Scientist: Let's start with how the starting design sits. The target is a DUF4375 domain-containing protein from bacteria, and the binder is an antibody Fv.
Target sequence: MFSTILKKKLSNNQVANVFINAIFDSVDSGWKEIALLINEDPAFIESPNLSEEDSGLFGLIIIVGNLSFLESTFDNHQVVNIERIIFQKLSKIYGVTESQFQDLIREYQSFIKRVNRPSKNMVYGMSKAVFHKYNLNDFQDEYFKRLQNPNPLFLKRMDEVMKFYIWNWDAFLKKYKINS
Starting design, heavy chain (HC) and light chain (LC): VH: DVQLQESGPSLVKPSQTLSLTCSVTGDVDTNAMYSWIRKFPGNRLEYMGYVFVNGQSNYNPSLKSRISITRDTSKNQYYLDLNSVTTEDTATYYCANDLLKYWGQGTLVTVSA VL: DIVLTQSPATLSVTPGNSVSLSCRASQSVKQFLHWYQQKSHESPRLLIKFRSFLVSGIPSRFSGSGSGTDFTLSINSVETEDFGMYFCQQEYGLPFTFGGGTKLEIK

Predicted starting complex, target first:
Amino acid sequence: MFSTILKKKLSNNQVANVFINAIFDSVDSGWKEIALLINEDPAFIESPNLSEEDSGLFGLIIIVGNLSFLESTFDNHQVVNIERIIFQKLSKIYGVTESQFQDLIREYQSFIKRVNRPSKNMVYGMSKAVFHKYNLNDFQDEYFKRLQNPNPLFLKRMDEVMKFYIWNWDAFLKKYKINS
Amino acid sequence: DVQLQESGPSLVKPSQTLSLTCSVTGDVDTNAMYSWIRKFPGNRLEYMGYVFVNGQSNYNPSLKSRISITRDTSKNQYYLDLNSVTTEDTATYYCANDLLKYWGQGTLVTVSA
Amino acid sequence: DIVLTQSPATLSVTPGNSVSLSCRASQSVKQFLHWYQQKSHESPRLLIKFRSFLVSGIPSRFSGSGSGTDFTLSINSVETEDFGMYFCQQEYGLPFTFGGGTKLEIK
């Protein structure tokens, strides 16, 4: 006897909640380990000494990266509706206007694009953004410090851990269907 | 996802140069890194060195005078040259992507007269 | 070179039981230790990065712990597909180095 399992339907508001909760849960639970990996990375001759309270910049990088993957996963109509709700919710969480939050996100998007050139790999751009936003260049050996370029081994290690902060939309869409 | 495949001779004579090719499919990342690792009889693994797509490389000091790892990014191929081989270089040779996440199938190279 | 010493060399276990594999480094490698599985006639398979990050697609019965010089790979409720060789590898110091391996075999 075959049973057909219908996908559970979610509203745009529910998808926005899942997006936001997944990211905040991941950053809140994972930042301590990321900070430790950065602080102990052999590329740095002096530890950056990031604290458990320094997750703010990392959190914004993770949001921007996941917005990019959202935009590549859904059609334009769905993206517009879901992102509008996401920005409404995030602006309240950050205690700013929607316009101010949109400006902040656009600033981070522009920054990631700039440091990522000529690459178009978002994970790589996010890793470079972590390097620059946390001023990690100050802690590199003199060769890389003068170039103001991250040690490529540091970037590869950062890329590998960054992947854990990308929401798996393929797995999500196997279980759920979105109402328009 | 990345697929890697090693190719080259299975038999090399002492004092010759061992030359292997790693052919890569599915990887277009400008930050990619490729390593050569070998496994000796008796299951001992040795990291030989790496090259990034941009040409940056590093070699195990124990091999420094004999090893060269190069690339041809237009063919997406990465090369190992090991000079002046002896029977002690008999091993299964692997290439691997990034920080040893994806490995090739390996190729056994025997060094004998 | 940083030497990694794995113990035991061979570990016999009945499926369903749990095991722990040890890797000791000759000097601190901080968090930068990885675990691989290699079955007969296969390439190594990455299980765990950075002591404790479980690689996508690896069963949750695998876990890693430790830091500095002492590291442990744990397999909760061993399955028949888990038998084979296990290697630790450090990426803190160049050259990167591997442990000598632990053979996990059926009791």

Colleague: Numbering runs sequentially along each chain, so it isn't a standard antibody scheme. I'll mark antibody residues HC or LC; the rest belong to the target. In the model, the Fv covers a mostly helical surface. LC Phe50 and Phe53, both in CDR-L2, lie over Leu37 and Val161, while LC Phe32 in CDR-L1 reaches Leu37, Pro42 and Arg157. On the heavy side, Tyr50 and Phe52 of CDR-H2 cover Leu153. Charge pairs surround these patches: HC Asp98 with Lys156, HC Lys101 with Glu160, LC Arg51 with Glu33, and LC Glu91 with Arg157.

Scientist: How far can we trust what follows?

Colleague: Nothing here is measured. Structures and outcomes are both computed, with a structure prediction model's view of the interface deciding whether a variant counts as better or worse. Each variant is compared with the parent sequence, which changes only when a variant beats it.

Scientist: The first variant is LC F50N/F53I/F96Y. What do those residues touch?

Colleague: LC Phe50 packs against Leu37, Arg157 and Val161. LC Phe53 covers Glu33, Leu37, Val161 and Phe164, and LC Phe96 in CDR-L3 only grazes Leu153. The variant is predicted to diminish binding strongly. The model no longer places the antibody reliably, so there are no new contacts to read. A likely reason is that Asn is small and polar where Phe50 met greasy side chains, but the three mutations aren't separated.

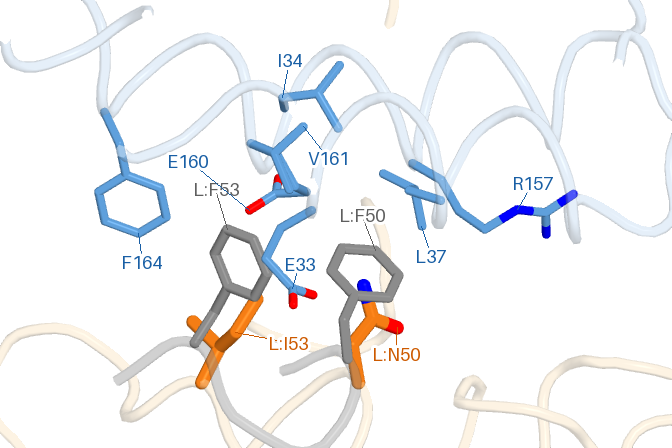
Close-up of LC F53I and F50N, old side chains in gray and new ones in orange, with target residues Glu33, Ile34, Leu37, Arg157, Glu160, Val161 and Phe164 in blue. Dashes in these pictures mark polar contacts in a single prediction; some don't hold up in repeat predictions, and the text doesn't count them.

Scientist: Next is HC T30S/D98Y with LC K30N/E91Y.

Colleague: HC Asp98, in CDR-H3, forms a salt bridge with Lys156, though it also sits near the like-charged Glu160. LC Glu91, in CDR-L3, pairs with Arg157. LC Lys30 packs on Glu40, and HC Thr30 merely brushes Ser119. Predicted affinity falls sharply, again without a dependable placement. The variant removes two acids that face basic target residues, and that probably hurts, since tyrosine can't replace either charge.

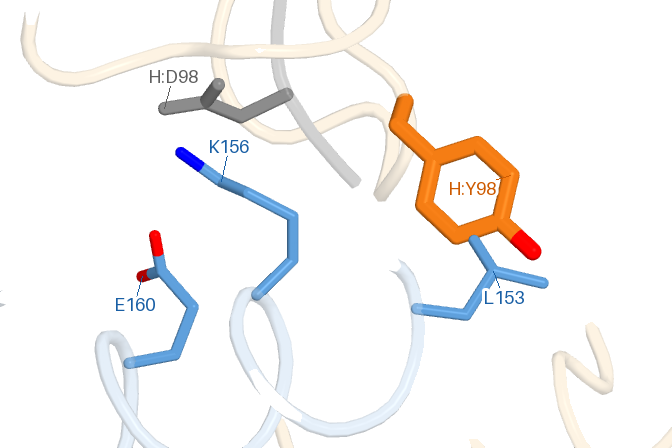
Close-up of HC D98Y, with the variant laid onto the earlier design's pose, near target residues Leu153, Lys156 and Glu160.

Scientist: What about HC Q56I/K101Y with LC F53R/L94F?

Colleague: HC Gln56, in CDR-H2, just reaches Phe144 and Pro152. HC Lys101 pairs with Glu160 but lies close to Lys163. LC Phe53 has the packing described earlier, and LC Leu94 has no steady contact. Predicted affinity is essentially unchanged, so the parent sequence stays. HC Ile56 now packs on Pro152 and HC Tyr101 on Glu160. LC Arg53 keeps Val161 and gains a salt bridge with Glu33, which may offset the lost contacts with Leu37 and Phe164.

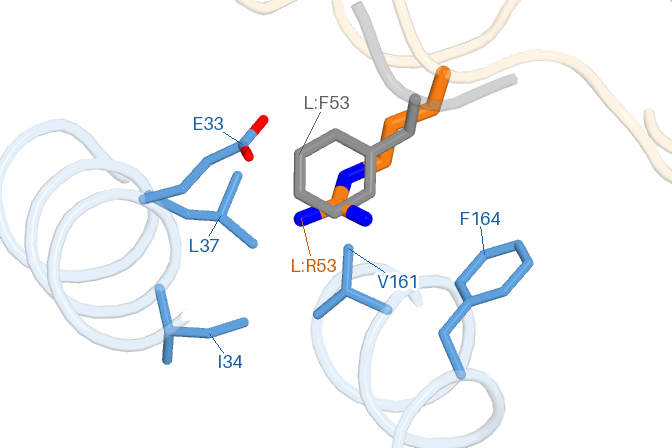
Close-up of LC F53R with target residues Glu33, Ile34, Leu37, Val161 and Phe164.

Scientist: Then HC Y50I/D98N with LC F53Y/E91I?

Colleague: The old residues are HC Tyr50 on Leu153, HC Asp98 on Lys156, LC Phe53 in its greasy patch and LC Glu91 on Arg157. This variant is predicted to diminish binding. HC Ile50 loses its steady contact. HC Asn98 and LC Ile91 still pack on Lys156 and Arg157, but without salt bridges. LC Tyr53 keeps most of its packing, losing Glu33. HC Asp29 does pick up a salt bridge with Lys156, yet that doesn't rescue the variant. Losing two charge pairs at once is a plausible cause.

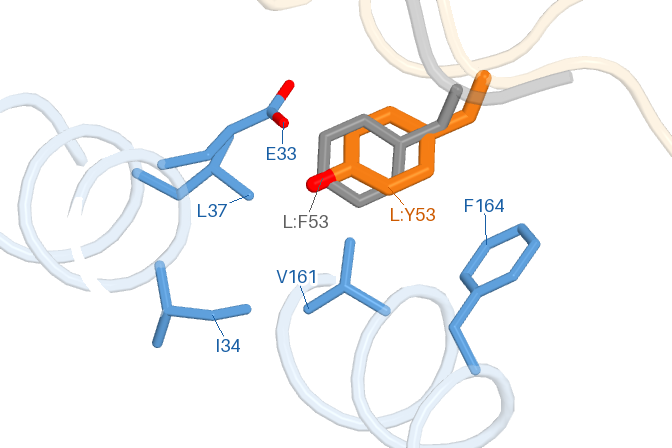
Close-up of LC F53Y with target residues Glu33, Ile34, Leu37, Val161 and Phe164.

Scientist: Now HC Y50F/L99I with LC F32L/R51F.

Colleague: HC Leu99, in CDR-H3, packs on Lys156 and Arg157. LC Phe32 spans Leu37, Glu40, Asp41, Pro42 and Arg157, and LC Arg51 bridges to Glu33. HC Tyr50 is on Leu153. Binding is predicted to weaken greatly. HC Phe50 keeps Leu153, and HC Ile99 swaps Lys156 for Glu160. LC Leu32 holds only Pro42 and Arg157, and LC Phe51 finds nothing steady. The smaller side chain at LC 32 and the missing positive charge at LC 51 probably both contribute.

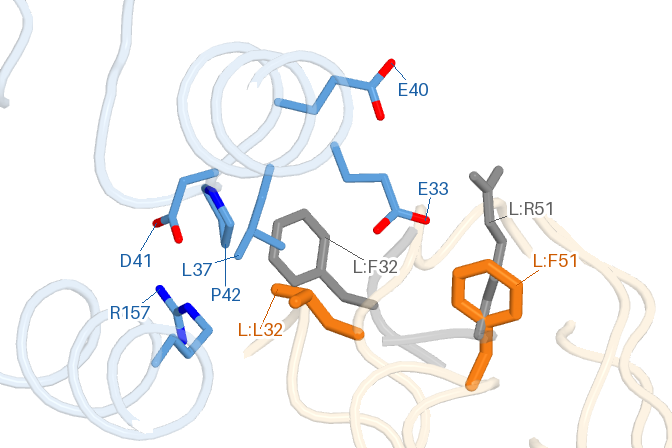
Close-up of LC F32L and R51F with target residues Glu33, Leu37, Glu40, Asp41, Pro42 and Arg157.

Scientist: Next, HC N31W with LC Q31E/Y92S.

Colleague: HC Asn31, in CDR-H1, packs on Tyr124, hydrogen-bonds to Asp159 and makes a backbone hydrogen bond to Lys156. LC Gln31 packs on Leu36 and Leu37 and hydrogen-bonds to Glu40. LC Tyr92 packs on Pro42. The variant is predicted to diminish binding. HC Trp31 gains packing on Pro152 and Lys156 but gives up Asp159. LC Ser92 hardly reaches Pro42. LC Glu31 keeps its leucines but now faces Glu33 and Glu40, and that repulsion is a likely part of the loss.

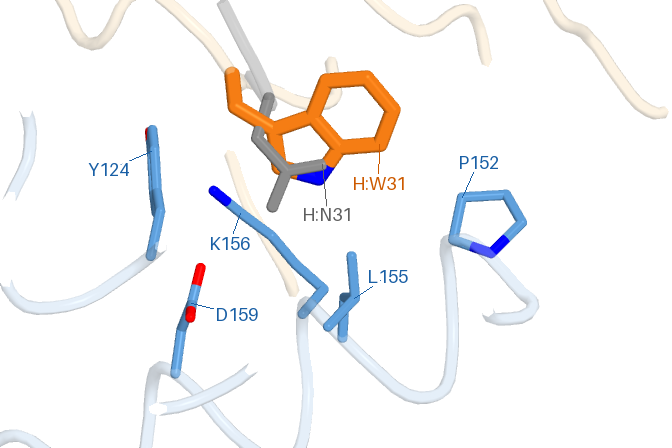
Close-up of HC N31W with target residues Tyr124, Pro152, Leu155, Lys156 and Asp159.

Scientist: And an all-light-chain variant, F50L/F53W/L54D/Y92N?

Colleague: LC Phe50 and Phe53 sit on the greasy patch, LC Leu54 skims Phe164, and LC Tyr92 rests on Pro42. Predicted affinity falls. LC Leu50 holds only Leu37, losing Arg157 and Val161. LC Trp53 keeps Glu33, Val161 and Phe164 but not Leu37, LC Asp54 packs on Phe164, and LC Asn92 barely meets Pro42. My inference is reduced coverage, as smaller side chains replace aromatics at LC 50 and 92.

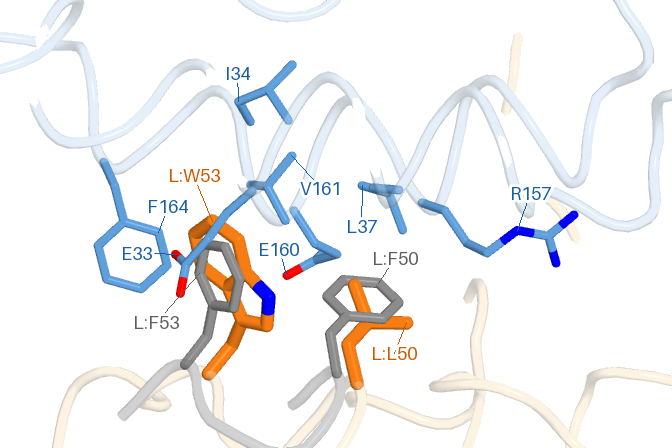
Close-up of LC F53W and F50L with target residues Glu33, Ile34, Leu37, Arg157, Glu160, Val161 and Phe164.

Scientist: How about HC D98W with LC K30N/F53L/F96M?

Colleague: In the parent sequence, HC Asp98 pairs with Lys156, LC Lys30 packs on Glu40, LC Phe53 covers its patch and LC Phe96 grazes Leu153. This one is predicted to diminish binding severely. HC Trp98 still packs on Lys156, but the salt bridge is gone. LC Leu53 has no steady contact. LC Asn30 stays on Glu40 and adds a hydrogen bond to its backbone, while LC Met96 changes little. The lost charge pair and lost aromatic packing are both candidates.

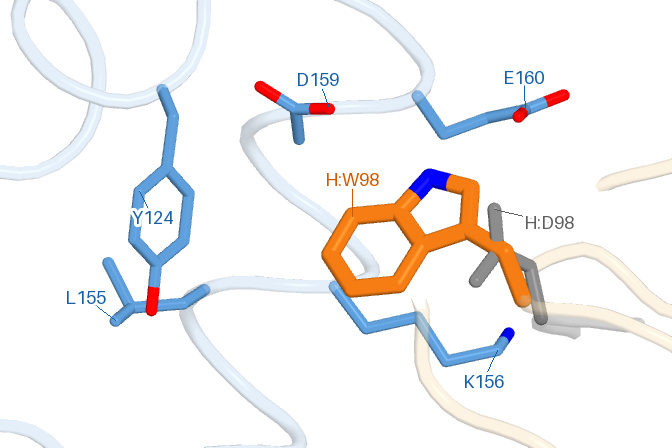
Close-up of HC D98W with target residues Tyr124, Leu155, Lys156, Asp159 and Glu160.

Scientist: Then HC Y50W/L99S with LC F53E.

Colleague: HC Tyr50 packs on Leu153, HC Leu99 on Lys156 and Arg157, and LC Phe53 on Glu33, Leu37, Val161 and Phe164. Predicted affinity drops a long way, and the model can't settle on a placement, so the new contacts are unknown. LC Glu53 would put a negative charge where Phe53 met Glu33. That probably hurts, and it fits with arginine being tolerated there in an earlier variant.

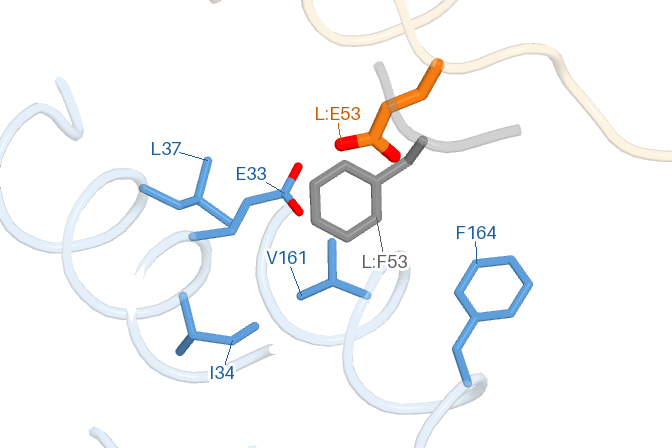
Close-up of LC F53E with target residues Glu33, Ile34, Leu37, Val161 and Phe164.

Scientist: Now four in the heavy chain, D29Q/N31G/Y50L/F52L.

Colleague: HC Asp29 hydrogen-bonds to Asn121, HC Asn31 contacts Tyr124, Lys156 and Asp159, HC Tyr50 meets Leu153, and HC Phe52 packs on Pro152, Leu153 and Lys156. The variant is predicted to diminish binding strongly, and the antibody shifts on the target. HC Gln29 now hydrogen-bonds to Lys156, HC Gly31 makes only glancing contacts, HC Leu50 none that are steady, and HC Leu52 just Leu153. Too little side chain remains, I'd infer, to hold this edge in place.

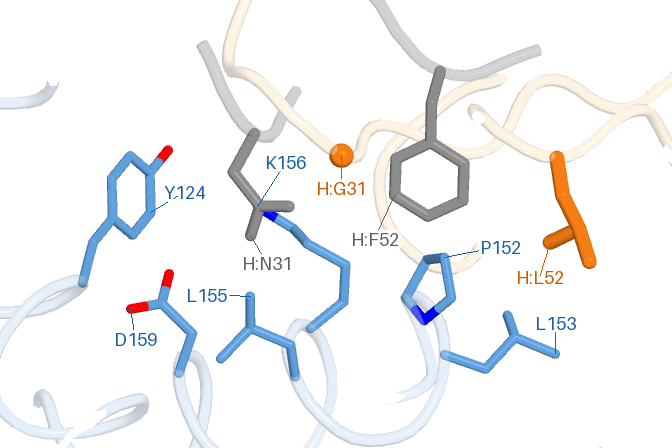
Close-up of HC N31G and F52L with target residues Tyr124, Pro152, Leu153, Leu155, Lys156 and Asp159.

Scientist: What happens with HC K101E and LC Q31R/S52L?

Colleague: HC Lys101 pairs with Glu160 near Lys163, LC Gln31 touches Leu36, Leu37 and Glu40, and LC Ser52 only skims Glu33. This variant is predicted to boost binding, and it becomes the new parent sequence. LC Arg31 keeps both leucines and forms salt bridges with Glu33 and Glu40. LC Leu52 packs on Glu33. HC Glu101 now pairs with Lys163, though it sits near Glu160. Positive charge beside two target acids is a reasonable explanation, but the mutations come as a set.

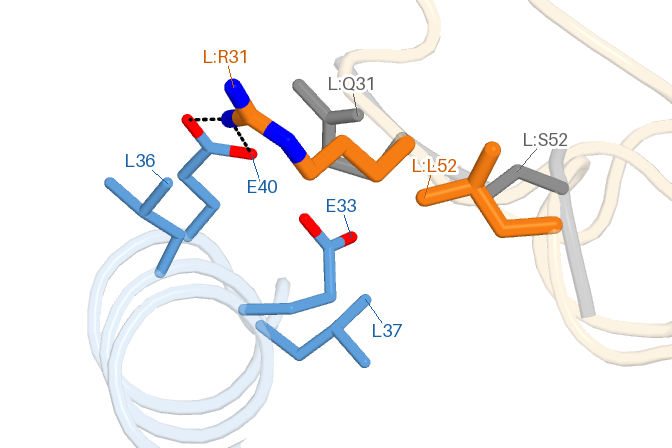
Close-up of LC Q31R and S52L with target residues Glu33, Leu36, Leu37 and Glu40.

Scientist: On that new parent sequence, HC N31I/D98L with LC E91V?

Colleague: HC Asn31 packs on Tyr124 and hydrogen-bonds to Asp159, HC Asp98 bridges to Lys156, and LC Glu91 bridges to Arg157. Predicted affinity falls steeply. HC Ile31 keeps Tyr124 only. HC Leu98 packs on Leu153 and Lys156, and LC Val91 keeps just a backbone hydrogen bond to Arg157. HC Met33, Tyr50 and Phe52 all lose Leu153. Greasy side chains can't replace the polar and charged partners here, which likely explains much of it.

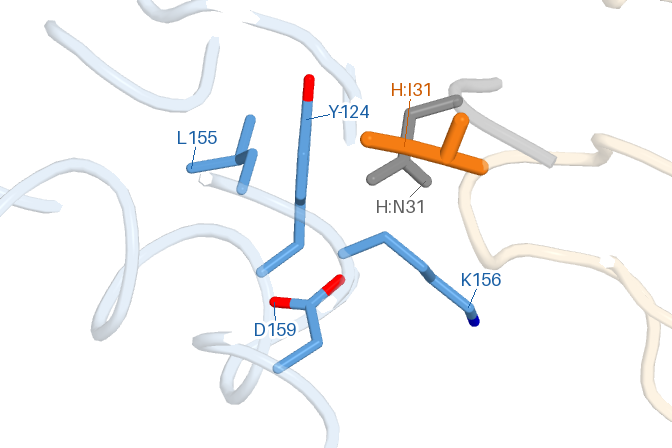
Close-up of HC N31I with target residues Tyr124, Leu155, Lys156 and Asp159.

Scientist: Next, HC Y34V/Q56I/S57L with LC V55E.

Colleague: Only HC Gln56 has any contact to speak of, a light one with Phe144 and Pro152. The other three have none that are steady. Binding is predicted to improve again, so this variant takes over as the parent sequence. HC Ile56 packs on both Phe144 and Pro152, a sensible match of greasy surfaces. HC Val34 and Leu57 still touch nothing steadily, and LC Glu55 sits near the like-charged Glu160. HC Asp29 also gains a salt bridge with Lys156. The contacts don't show how much each mutation matters.

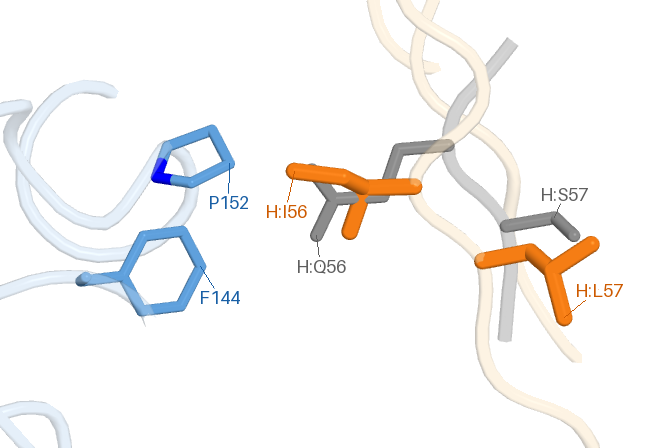
Close-up of HC Q56I and S57L with target residues Phe144 and Pro152.

Scientist: From there, HC F52L with LC K30F/F53Y?

Colleague: HC Phe52 packs on Pro152, Leu153 and Lys156, LC Lys30 on Glu40, and LC Phe53 on its usual four residues. The variant is predicted to diminish binding by a wide margin. HC Leu52 keeps only Pro152, LC Phe30 still packs on Glu40, and LC Tyr53 loses Leu37. Leucine's smaller, non-aromatic side chain probably covers too little at HC 52, though the contacts alone don't account for so large a drop.

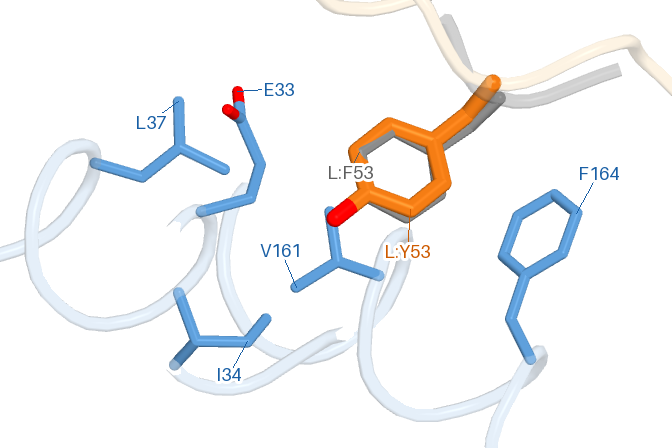
Close-up of LC F53Y with target residues Glu33, Ile34, Leu37, Val161 and Phe164.

Scientist: And HC T30D/N58G with LC E91D?

Colleague: HC Thr30 skims Pro118, Ser119 and Tyr124, HC Asn58 has no steady contact, and LC Glu91 packs on and bridges to Arg157. Predicted affinity holds level, so the parent sequence remains. HC Asp30 still only skims the same residues, and HC Gly58 touches nothing steadily. LC Asp91 retains the salt bridge and adds a backbone hydrogen bond to Arg157. Keeping an acid there may be why little changes.

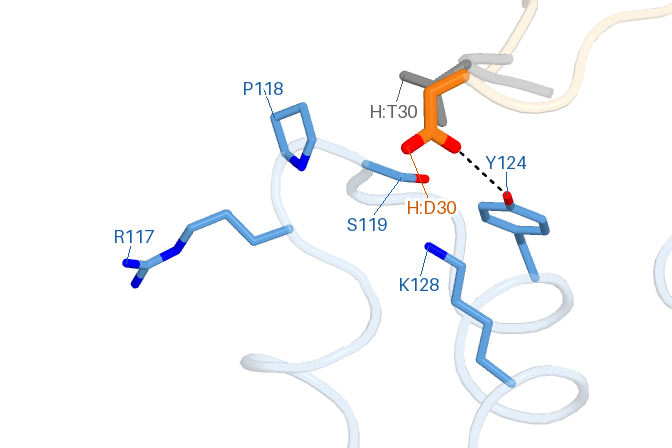
Close-up of HC T30D with target residues Arg117, Pro118, Ser119, Tyr124 and Lys128.

Scientist: So which design finishes best?

Colleague: The one carrying HC Y34V/Q56I/S57L/K101E and LC Q31R/S52L/V55E. It is predicted to bind better than the starting design, and its interface is modelled with confidence.
Final design: VH: DVQLQESGPSLVKPSQTLSLTCSVTGDVDTNAMVSWIRKFPGNRLEYMGYVFVNGILNYNPSLKSRISITRDTSKNQYYLDLNSVTTEDTATYYCANDLLEYWGQGTLVTVSA VL: DIVLTQSPATLSVTPGNSVSLSCRASQSVKRFLHWYQQKSHESPRLLIKFRLFLESGIPSRFSGSGSGTDFTLSINSVETEDFGMYFCQQEYGLPFTFGGGTKLEIK

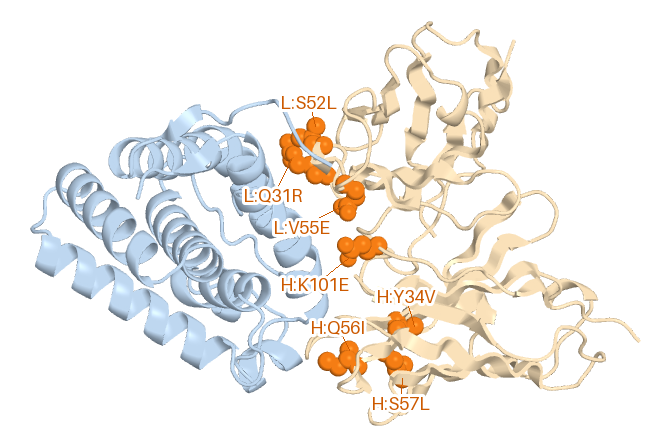
The whole final complex, target in pale blue and binder in pale orange, with the side chains that differ from the start shown as orange spheres.

Scientist: What does this target want from a binder, then?

Colleague: The predictions favor aromatic side chains over its greasy patches: Phe at LC 32 and 50 around Leu37 and Arg157, Tyr at LC 92 on Pro42, and Tyr50 and Phe52 on the heavy chain around Leu153. LC Phe53 belongs with them, since Ile, Leu, Tyr, Trp and Glu all appear in weaker variants. Arg there is level in its one combination, so Phe isn't strictly required.

Scientist: And the charges?

Colleague: They favor acids facing the target's basic residues. Asp at HC 98 meets Lys156, and every variant replacing it does worse. At LC 91, Glu or Asp can pair with Arg157, whereas Tyr, Ile and Val come in weaker variants. Around Glu33 and Glu40, Arg suits LC 31 and 51, and Glu at LC 31 is best avoided. HC 31 favors Asn over Trp, Gly or Ile, and HC 99 favors Leu over Ile or Ser. Ile at HC 56 looks compatible with Pro152, appearing in one level variant and one improved one.

Scientist: How firmly should I hold those lessons?

Colleague: Loosely where mutations travel together, which is everywhere here. No single change is isolated, so these are patterns across combinations. Avoid shrinking the aromatics or removing the charge partners, and treat the gains as predictions until someone measures binding.